The target was the bacterial large ribosomal subunit protein bL9.

Target sequence: MKIILRKDVATLGDAGEVVTVKNGYANNYLIPQGYAIRATEGTLKALETEKKQQARKIELQRTNARELAAKIEQMTLKVLAKAGESGKLFGTVTAGDIAEALKAQGVDIDRRKIHLEAPIKALGKYEADAKLFMDITAKLSIEVEAEGASEE

Starting minibinder: SEEEALARIKAISKLHALAVRVPGGDIYDLYMLERAIEQLEDAVEEGASEEEIRERMEKVLRRHEKLYSEAKEEEQKYIVQRMIDIIKAMMQ

In silico complex, binder last:
Amino acid sequence: MKIILRKDVATLGDAGEVVTVKNGYANNYLIPQGYAIRATEGTLKALETEKKQQARKIELQRTNARELAAKIEQMTLKVLAKAGESGKLFGTVTAGDIAEALKAQGVDIDRRKIHLEAPIKALGKYEADAKLFMDITAKLSIEVEAEGASEE
Amino acid sequence: SEEEALARIKAISKLHALAVRVPGGDIYDLYMLERAIEQLEDAVEEGASEEEIRERMEKVLRRHEKLYSEAKEEEQKYIVQRMIDIIKAMMQ
Repeated sequence: MKIILRKDVATLGDAGEVVTVKNGYANNYLIPQGYAIRATEGTLKALETEKKQQARKIELQRTNARELAAKIEQMTLKVLAKAGESGKLFGTVTAGDIAEALKAQGVDIDRRKIHLEAPIKALGKYEADAKLFMDITAKLSIEVEAEGASEE
Repeated sequence: SEEEALARIKAISKLHALAVRVPGGDIYDLYMLERAIEQLEDAVEEGASEEEIRERMEKVLRRHEKLYSEAKEEEQKYIVQRMIDIIKAMMQ
């Protein structure tokens, strides 16, 4: 019997997948428990329509991500940090710190989506990559400045 | 352990980096793969049970094996195989 999974089932697959199982397993467990529905011509067509609608939304999200990437690539992200006389930081600037600085500028990106080749340990200019959506990335220009540098 | 979780996060970061290099394939399937990797990453960072983490690793592995079986180009197969190797190493 072909069924459409409504929930993830570790031995079978993920929600939205079509799988073939023994009739008894479907009729006596999966369907009554709400883990699956029967795969009929109607439910399969509905599933295909849903996947096409999601594909259109995904392409729109990719287009929006490209526009955001272009916007991000035009900016320089300033990060304030405590530094000694030589310009060495007392700590490091990490992907998490960059994510927080981006959030302050209205760009909400998970720190895990930010790739920094090495922790930043000194004042200066740096680059990082931000993964915005799927294959869309943006190059971040970062300036690490001494805390208190805003004094004229 | 905290050391084990950190090692897993580094491996997942490699999966994200490789996923952007996989050419072709259906956009819906690639999106669902990215979601599976993110769910695994979330589970690791939140300290989920080893059973939940393994289940999410198996899901990620299944989606990569599907991509491998459907890959038409040698470059695609190579990239997806590297991702499979990383996932399998995490599961040991």

All structures and binding outcomes here were predicted by computation, and none was measured.

In round 1, Glu41→Gln, Glu45→Gly, Lys59→Arg and Arg63→Asp were likely a large setback from the starting design, the first incumbent. The variant could not be placed reliably on the target. Binder Lys59 had formed a salt bridge with target Asp8, and binder Arg63 with target Asp14. An aspartate at 63 may have been repelled by this acidic loop, although glycine at 45 could also have weakened the binder's second helix.

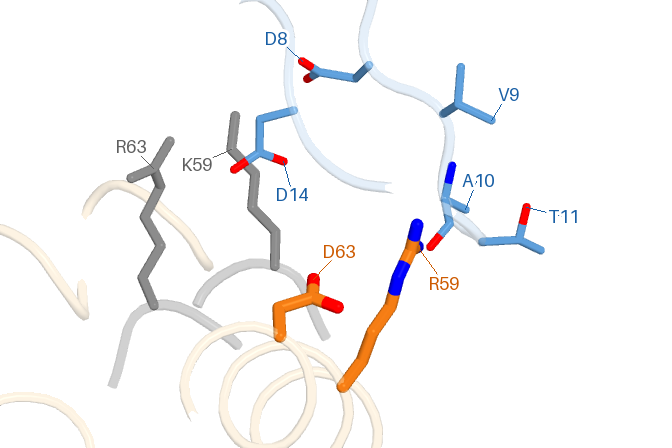
Lys59→Arg and Arg63→Asp overlaid on the earlier pose, with old side chains in gray, new ones in orange, and target residues including Asp8 and Asp14 in blue. These views use one predicted model apiece and draw its polar contacts as dashes; the text goes by what most predictions agree on, which may be fewer bonds.

In round 2, predicted binding after Tyr28→Lys, Tyr31→Ile and Glu45→Ser was far worse than the incumbent's, and no dependable complex emerged. On the binder's second helix, Tyr28 had rested against target Lys51 and Gln54, and Tyr31 against the hydrophobic target residues Ile58, Phe133 and Met134. Removing both rings probably cost broad packing surfaces that lysine and isoleucine could not supply.

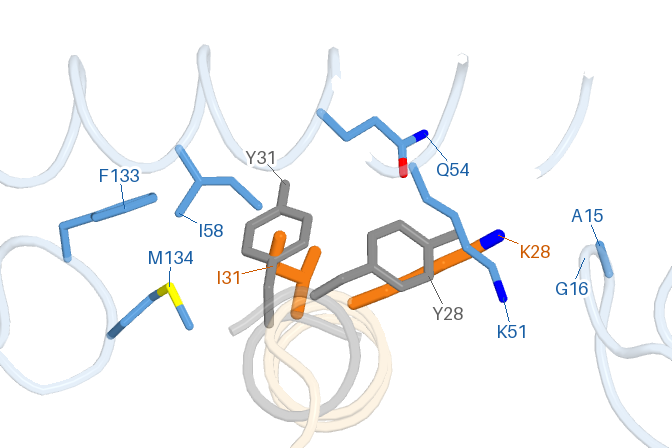
Tyr31→Ile and Tyr28→Lys with target Lys51, Gln54, Ile58, Phe133 and Met134.

Round 3 concerned His16→Phe, Glu34→Pro and Glu45→Lys. Together they badly hurt modelled binding, leaving the binder's position uncertain. Binder His16 had only grazed target Lys131, whereas binder Glu34 had formed a salt bridge with it. Proline removed that charge and, lacking a backbone amide hydrogen, may have distorted the second helix.

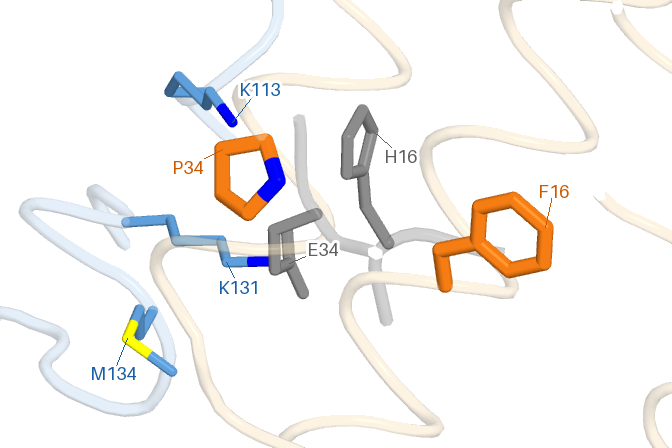
Glu34→Pro and His16→Phe overlaid on the earlier pose, with target Lys113, Lys131 and Met134.

Versus the incumbent, round 4's Tyr28→Lys, Arg62→Leu and Arg63→Asn were predicted to bind far worse. No trustworthy pose was found. Both binder arginines, on the third helix, had paired with target Asp14, and the one at 62 had also hydrogen-bonded to the backbone of target Ala10. Their loss could not be separated from that of Tyr28, whose replacement would have put a positive charge near target Lys51.

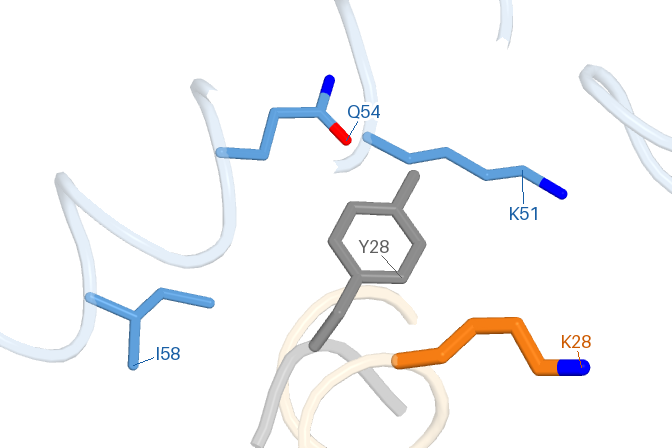
Tyr28→Lys with target Lys51, Gln54 and Ile58.

When Ile27→Leu, Glu34→His and Arg63→Asn were applied in round 5, computed binding stayed about flat, and the incumbent was kept. Binder Leu27 still met target Ile58 and Arg62, but exchanged target Ala55 and Met134 for Glu59. Binder His34 hydrogen-bonded to target Lys131 and lay against target Met134. Target Asp14 lost its salt bridges to binder positions 62 and 63 but gained contact with binder Met32. Those bridges seemed either dispensable or offset by the new packing.

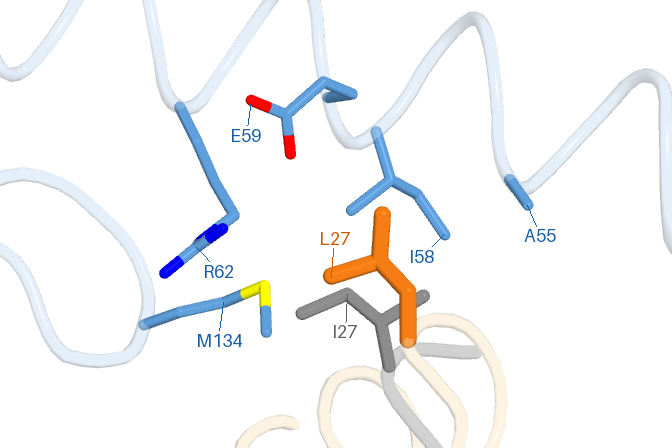
Ile27→Leu with target Ala55, Ile58, Glu59, Arg62 and Met134.

In round 6, Tyr28→Thr, Glu38→Lys, Glu45→Pro and Glu55→Leu were predicted to be a severe setback. Without a credible complex, only the old contacts offered clues. Threonine was probably too short to cover target Lys51 and Gln54 as tyrosine had, and lysine at 38 reversed a charge that had paired with target Lys113. The proline may also have disturbed the second helix.

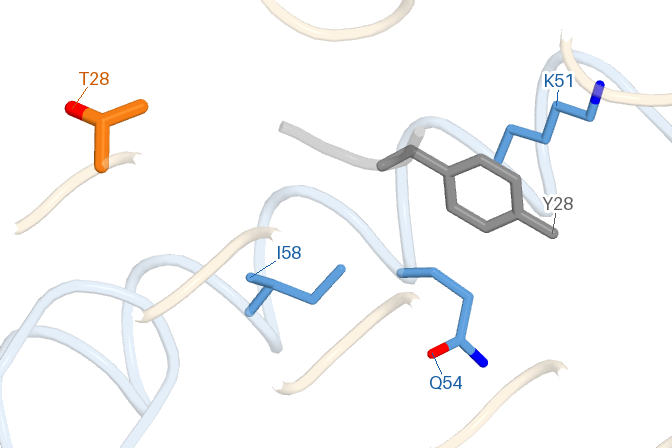
Tyr28→Thr overlaid on the earlier pose, with target Lys51, Gln54 and Ile58.

In round 7, modelled binding after Ile27→Met, Tyr31→Arg and Glu34→Lys was far below the incumbent's, with the binding mode unresolved. Binder Ile27 and Tyr31 had shared the nonpolar surface of target Ile58 and Met134, where burying an arginine would probably be costly. Lysine at 34 also replaced the acidic partner of target Lys131 with a like charge.

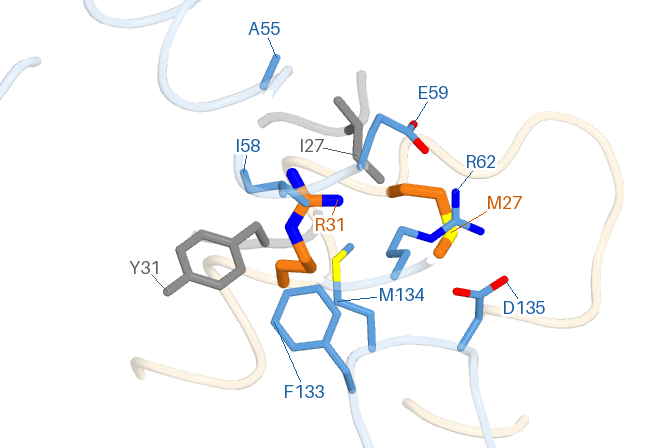
Ile27→Met and Tyr31→Arg overlaid on the earlier pose, with target Ala55, Ile58, Arg62, Phe133 and Met134.

Round 8 brought Asp26→Asn, Glu34→His and Glu55→Leu. They helped predicted binding, and the variant became the incumbent. Binder His34 again traded the salt bridge to target Lys131 for a hydrogen bond and added packing against target Met134. Binder Asn26, in a loop, made no lasting contact, and Leu55 merely brushed target Ala10.

Elsewhere, binder Met32 reached target Asp14 and binder Arg63 paired with target Glu17, while the bridges from binder Lys59 to target Asp8 and binder Arg62 to target Asp14 disappeared. A ring beside the target's methionine plausibly helped, but the same histidine had brought no net gain alongside the other mutations of round 5, so it could not take sole credit.

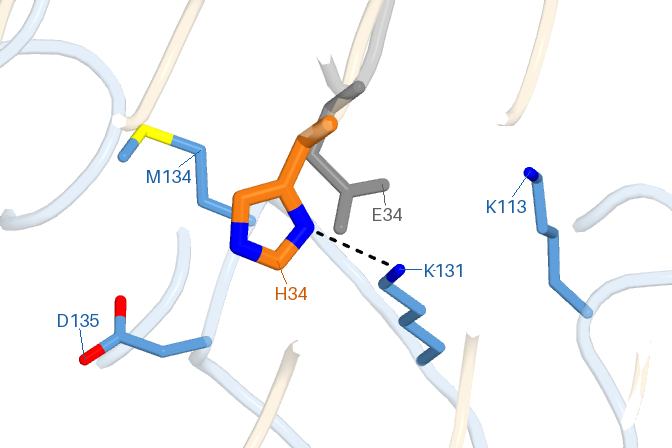
Glu34→His with target Lys113, Lys131, Met134 and Asp135.

Against the new incumbent, round 9's Ile27→Ala, Tyr31→Leu and Glu45→Asp gave far weaker computed binding. Binder Ile27 had spanned target Ala55, Ile58, Glu59, Arg62 and Met134, of which alanine reached only Ala55. Binder Leu31 kept target Ile58 but lost Phe133 and Met134, and binder Met32 left target Asp14. Asp45 preserved the salt bridge to target Arg112 that Glu45 made in this incumbent, so the shrunken hydrophobic contact was the likelier cause.

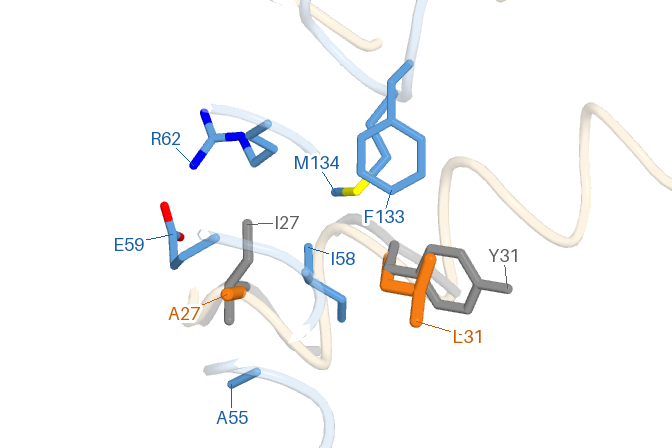
Ile27→Ala and Tyr31→Leu with target Ala55, Ile58, Glu59, Arg62, Phe133 and Met134.

In round 10, Tyr28→Trp, Tyr31→Phe, Met32→Leu and Gln39→Arg were likely a setback. Binder Trp28 added target Ile58 to the tyrosine's contacts, Phe31 kept the same partners, and Arg39 gained a salt bridge with target Asp8. Binder His16 also settled against target Lys131, while Leu32 only skimmed target Asp14, where methionine had packed. With so much retained or gained, the contacts did not readily explain the decline.

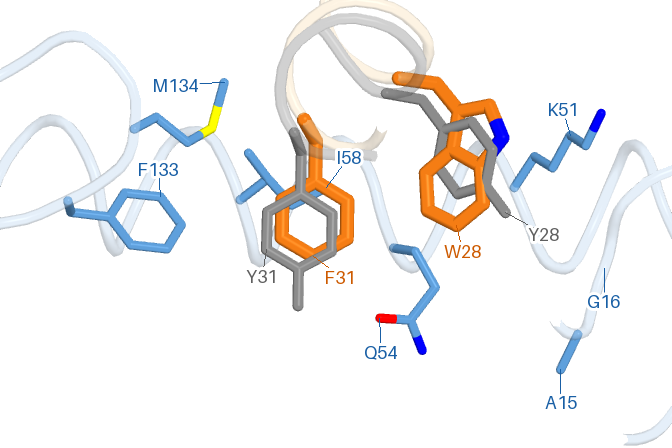
Tyr28→Trp and Tyr31→Phe with target Lys51, Gln54, Ile58, Phe133 and Met134.

In round 11, expected binding after Ala11→Ser, Ser13→Lys and Arg56→Ala was on par with that of the incumbent, which stayed. None of these binder positions, on the first and third helices, engaged the target consistently before or after mutation, in keeping with the unchanged result.

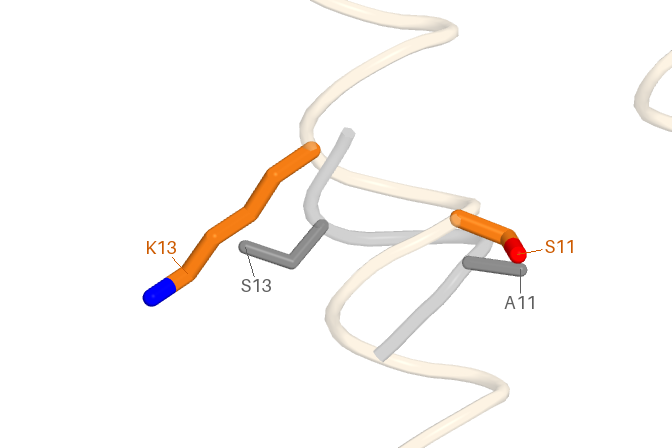
Ser13→Lys and Ala11→Ser, with no target residue near enough to be drawn.

Round 12 turned to His34→Lys, Glu45→Lys and Leu55→Glu. These hurt predicted binding. Binder Lys34 still lay against target Met134 but lost the hydrogen bond to target Lys131, as did binder His16. Lys45 gave up the bridge to target Arg112, and position 55 remained marginal. Contacts from binder Met32 to target Asp14 and binder Arg63 to target Glu17 also went. Lysines facing basic target residues were a plausible liability, though the reversion at 55 may have contributed.

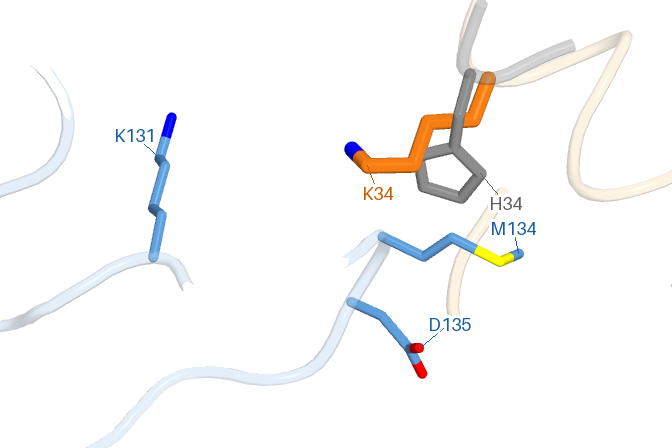
His34→Lys with target Lys131, Met134 and Asp135.

With Glu2→Arg, Ser13→Lys and His64→Leu applied in round 13, modelled binding went up, and all three were carried into a new incumbent. The contacts offered little explanation. Binder positions 2 and 64 had no stable target partner before or after, and Lys13 sat near the like charge of target Lys131. Binder Val20 gained packing against target Met134, but binder His16, Met32 and Arg63 lost their links to target Lys131, Asp14 and Glu17, respectively. Since Lys13 had also appeared in the neutral round 11, an indirect effect of Arg2 or Leu64 was possible.

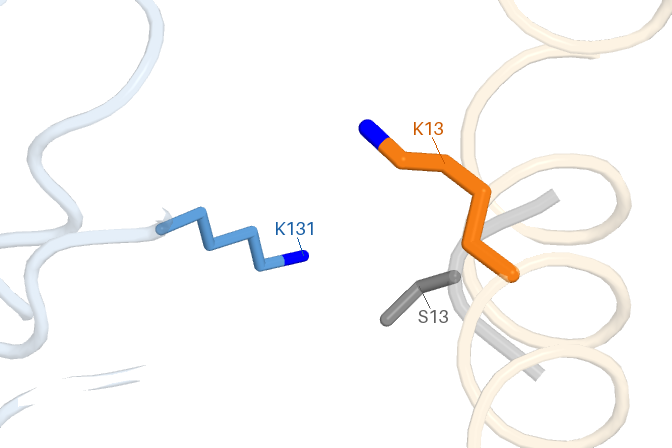
Ser13→Lys beside target Lys131, with the old binder overlaid on the new pose.

Versus that incumbent, round 14's Lys13→Glu, Glu38→Gln and Arg62→Lys were computed to bind worse. Binder Glu13 removed the like charge near target Lys131, and binder Lys62 and Arg35 formed bridges to target Glu17 and Asp8, respectively. However, Gln38 reduced the salt bridge with target Lys113 to a hydrogen bond, binder Val20 left target Met134, and binder Ile27 left target Glu59. These losses may have outweighed the gains.

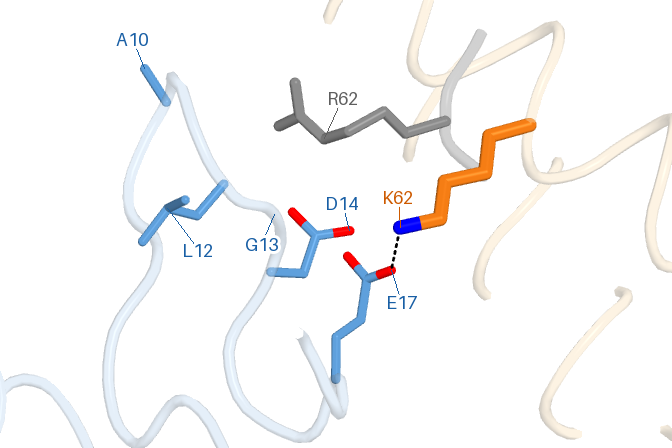
Binder Arg62→Lys with target Ala10, Leu12, Gly13, Asp14 and Glu17.

In round 15, Arg21→Tyr, Glu38→Trp and Glu45→Asp were a predicted setback. Binder Tyr21 lost the arginine's faint contact with target Asp135, and position 45 had no persistent partner in either design. Trp38 leaned on target Lys131 instead of pairing with target Lys113. As in round 14, binder Met32 and Arg35 gained contacts while Val20 left target Met134, so the lost charge pair and the lost packing both remained possible causes.

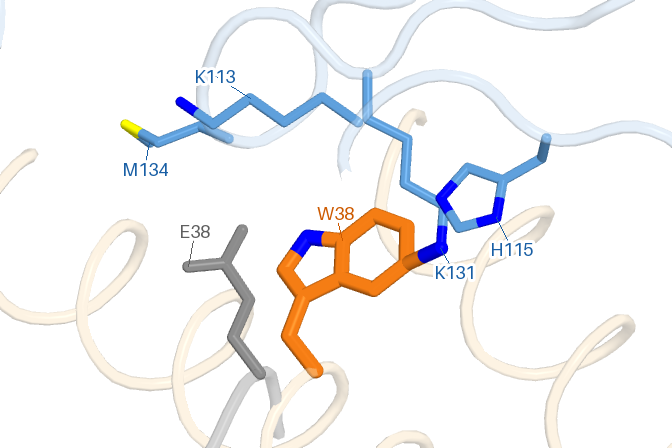
Glu38→Trp with target Lys113, His115, Lys131 and Met134.

In round 16, predicted binding after His34→Trp, Lys59→Gly, Arg63→His and Lys66→Arg was better than the incumbent's, and all four were kept. Binder Trp34 covered target Phe133 as well as Met134, extending the nonpolar contact beside Tyr31. Gly59 gave up contact with target Asp14, while His63 replaced its salt bridge to that residue with a hydrogen bond and rested against target Glu17.

Binder Lys66 had sat near the like charge of target Lys51, whereas Arg66 paired with target Glu17. Binder Arg62 joined it there, and binder Arg35 bridged to target Asp8, although Val20 lost target Met134. The larger ring and the rearranged charge pairs could both have helped, but no variant separated them.

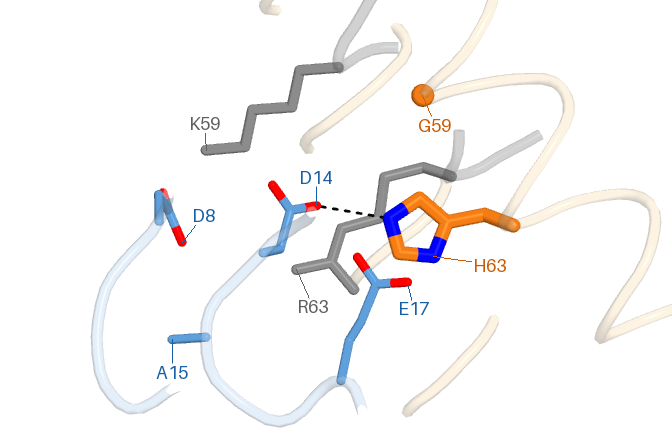
Arg63→His and Lys59→Gly with target Asp8, Asp14, Ala15 and Glu17.

The round 16 design was the best overall, with a confidently modelled interface and far better predicted binding than the start. It carried Glu2→Arg, Ser13→Lys, Asp26→Asn, Glu34→Trp, Glu55→Leu, Lys59→Gly, Arg63→His, His64→Leu and Lys66→Arg.

Final sequence: SREEALARIKAIKKLHALAVRVPGGNIYDLYMLWRAIEQLEDAVEEGASEEEIRLRMEGVLRHLERLYSEAKEEEQKYIVQRMIDIIKAMMQ

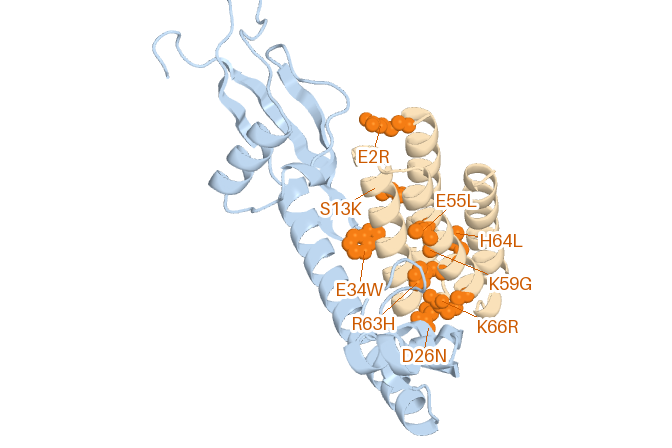
The whole final complex, with the target in pale blue, the binder in pale orange, and side chains that differ from the start as orange spheres.

The predictions favored large nonpolar side chains along the binder's second helix, covering target Ile58, Phe133 and Met134. That meant isoleucine or perhaps leucine at 27, tyrosine at 31 and a ring at 34, tryptophan in the best design, with Tyr28 alongside against target Lys51 and Gln54. Around this core they favored complementary polar groups: binder Arg35 at target Asp8, a hydrogen-bonding residue at 63 facing target Asp14, and binder Arg62 and Arg66 at target Glu17. Glu38 and Glu45 seemed worth keeping, since every variant replacing either fared worse, although neither held a steady contact in the final model.

The predictions disfavored designs that shrank binder position 27 or 31, removed the ring at 28, put positive charge at 31, 34 or 38, placed an acid at 63, or introduced proline into the second helix. Because mutations always came in groups, these preferences were inferences, and added salt bridges did not by themselves ensure better predicted binding.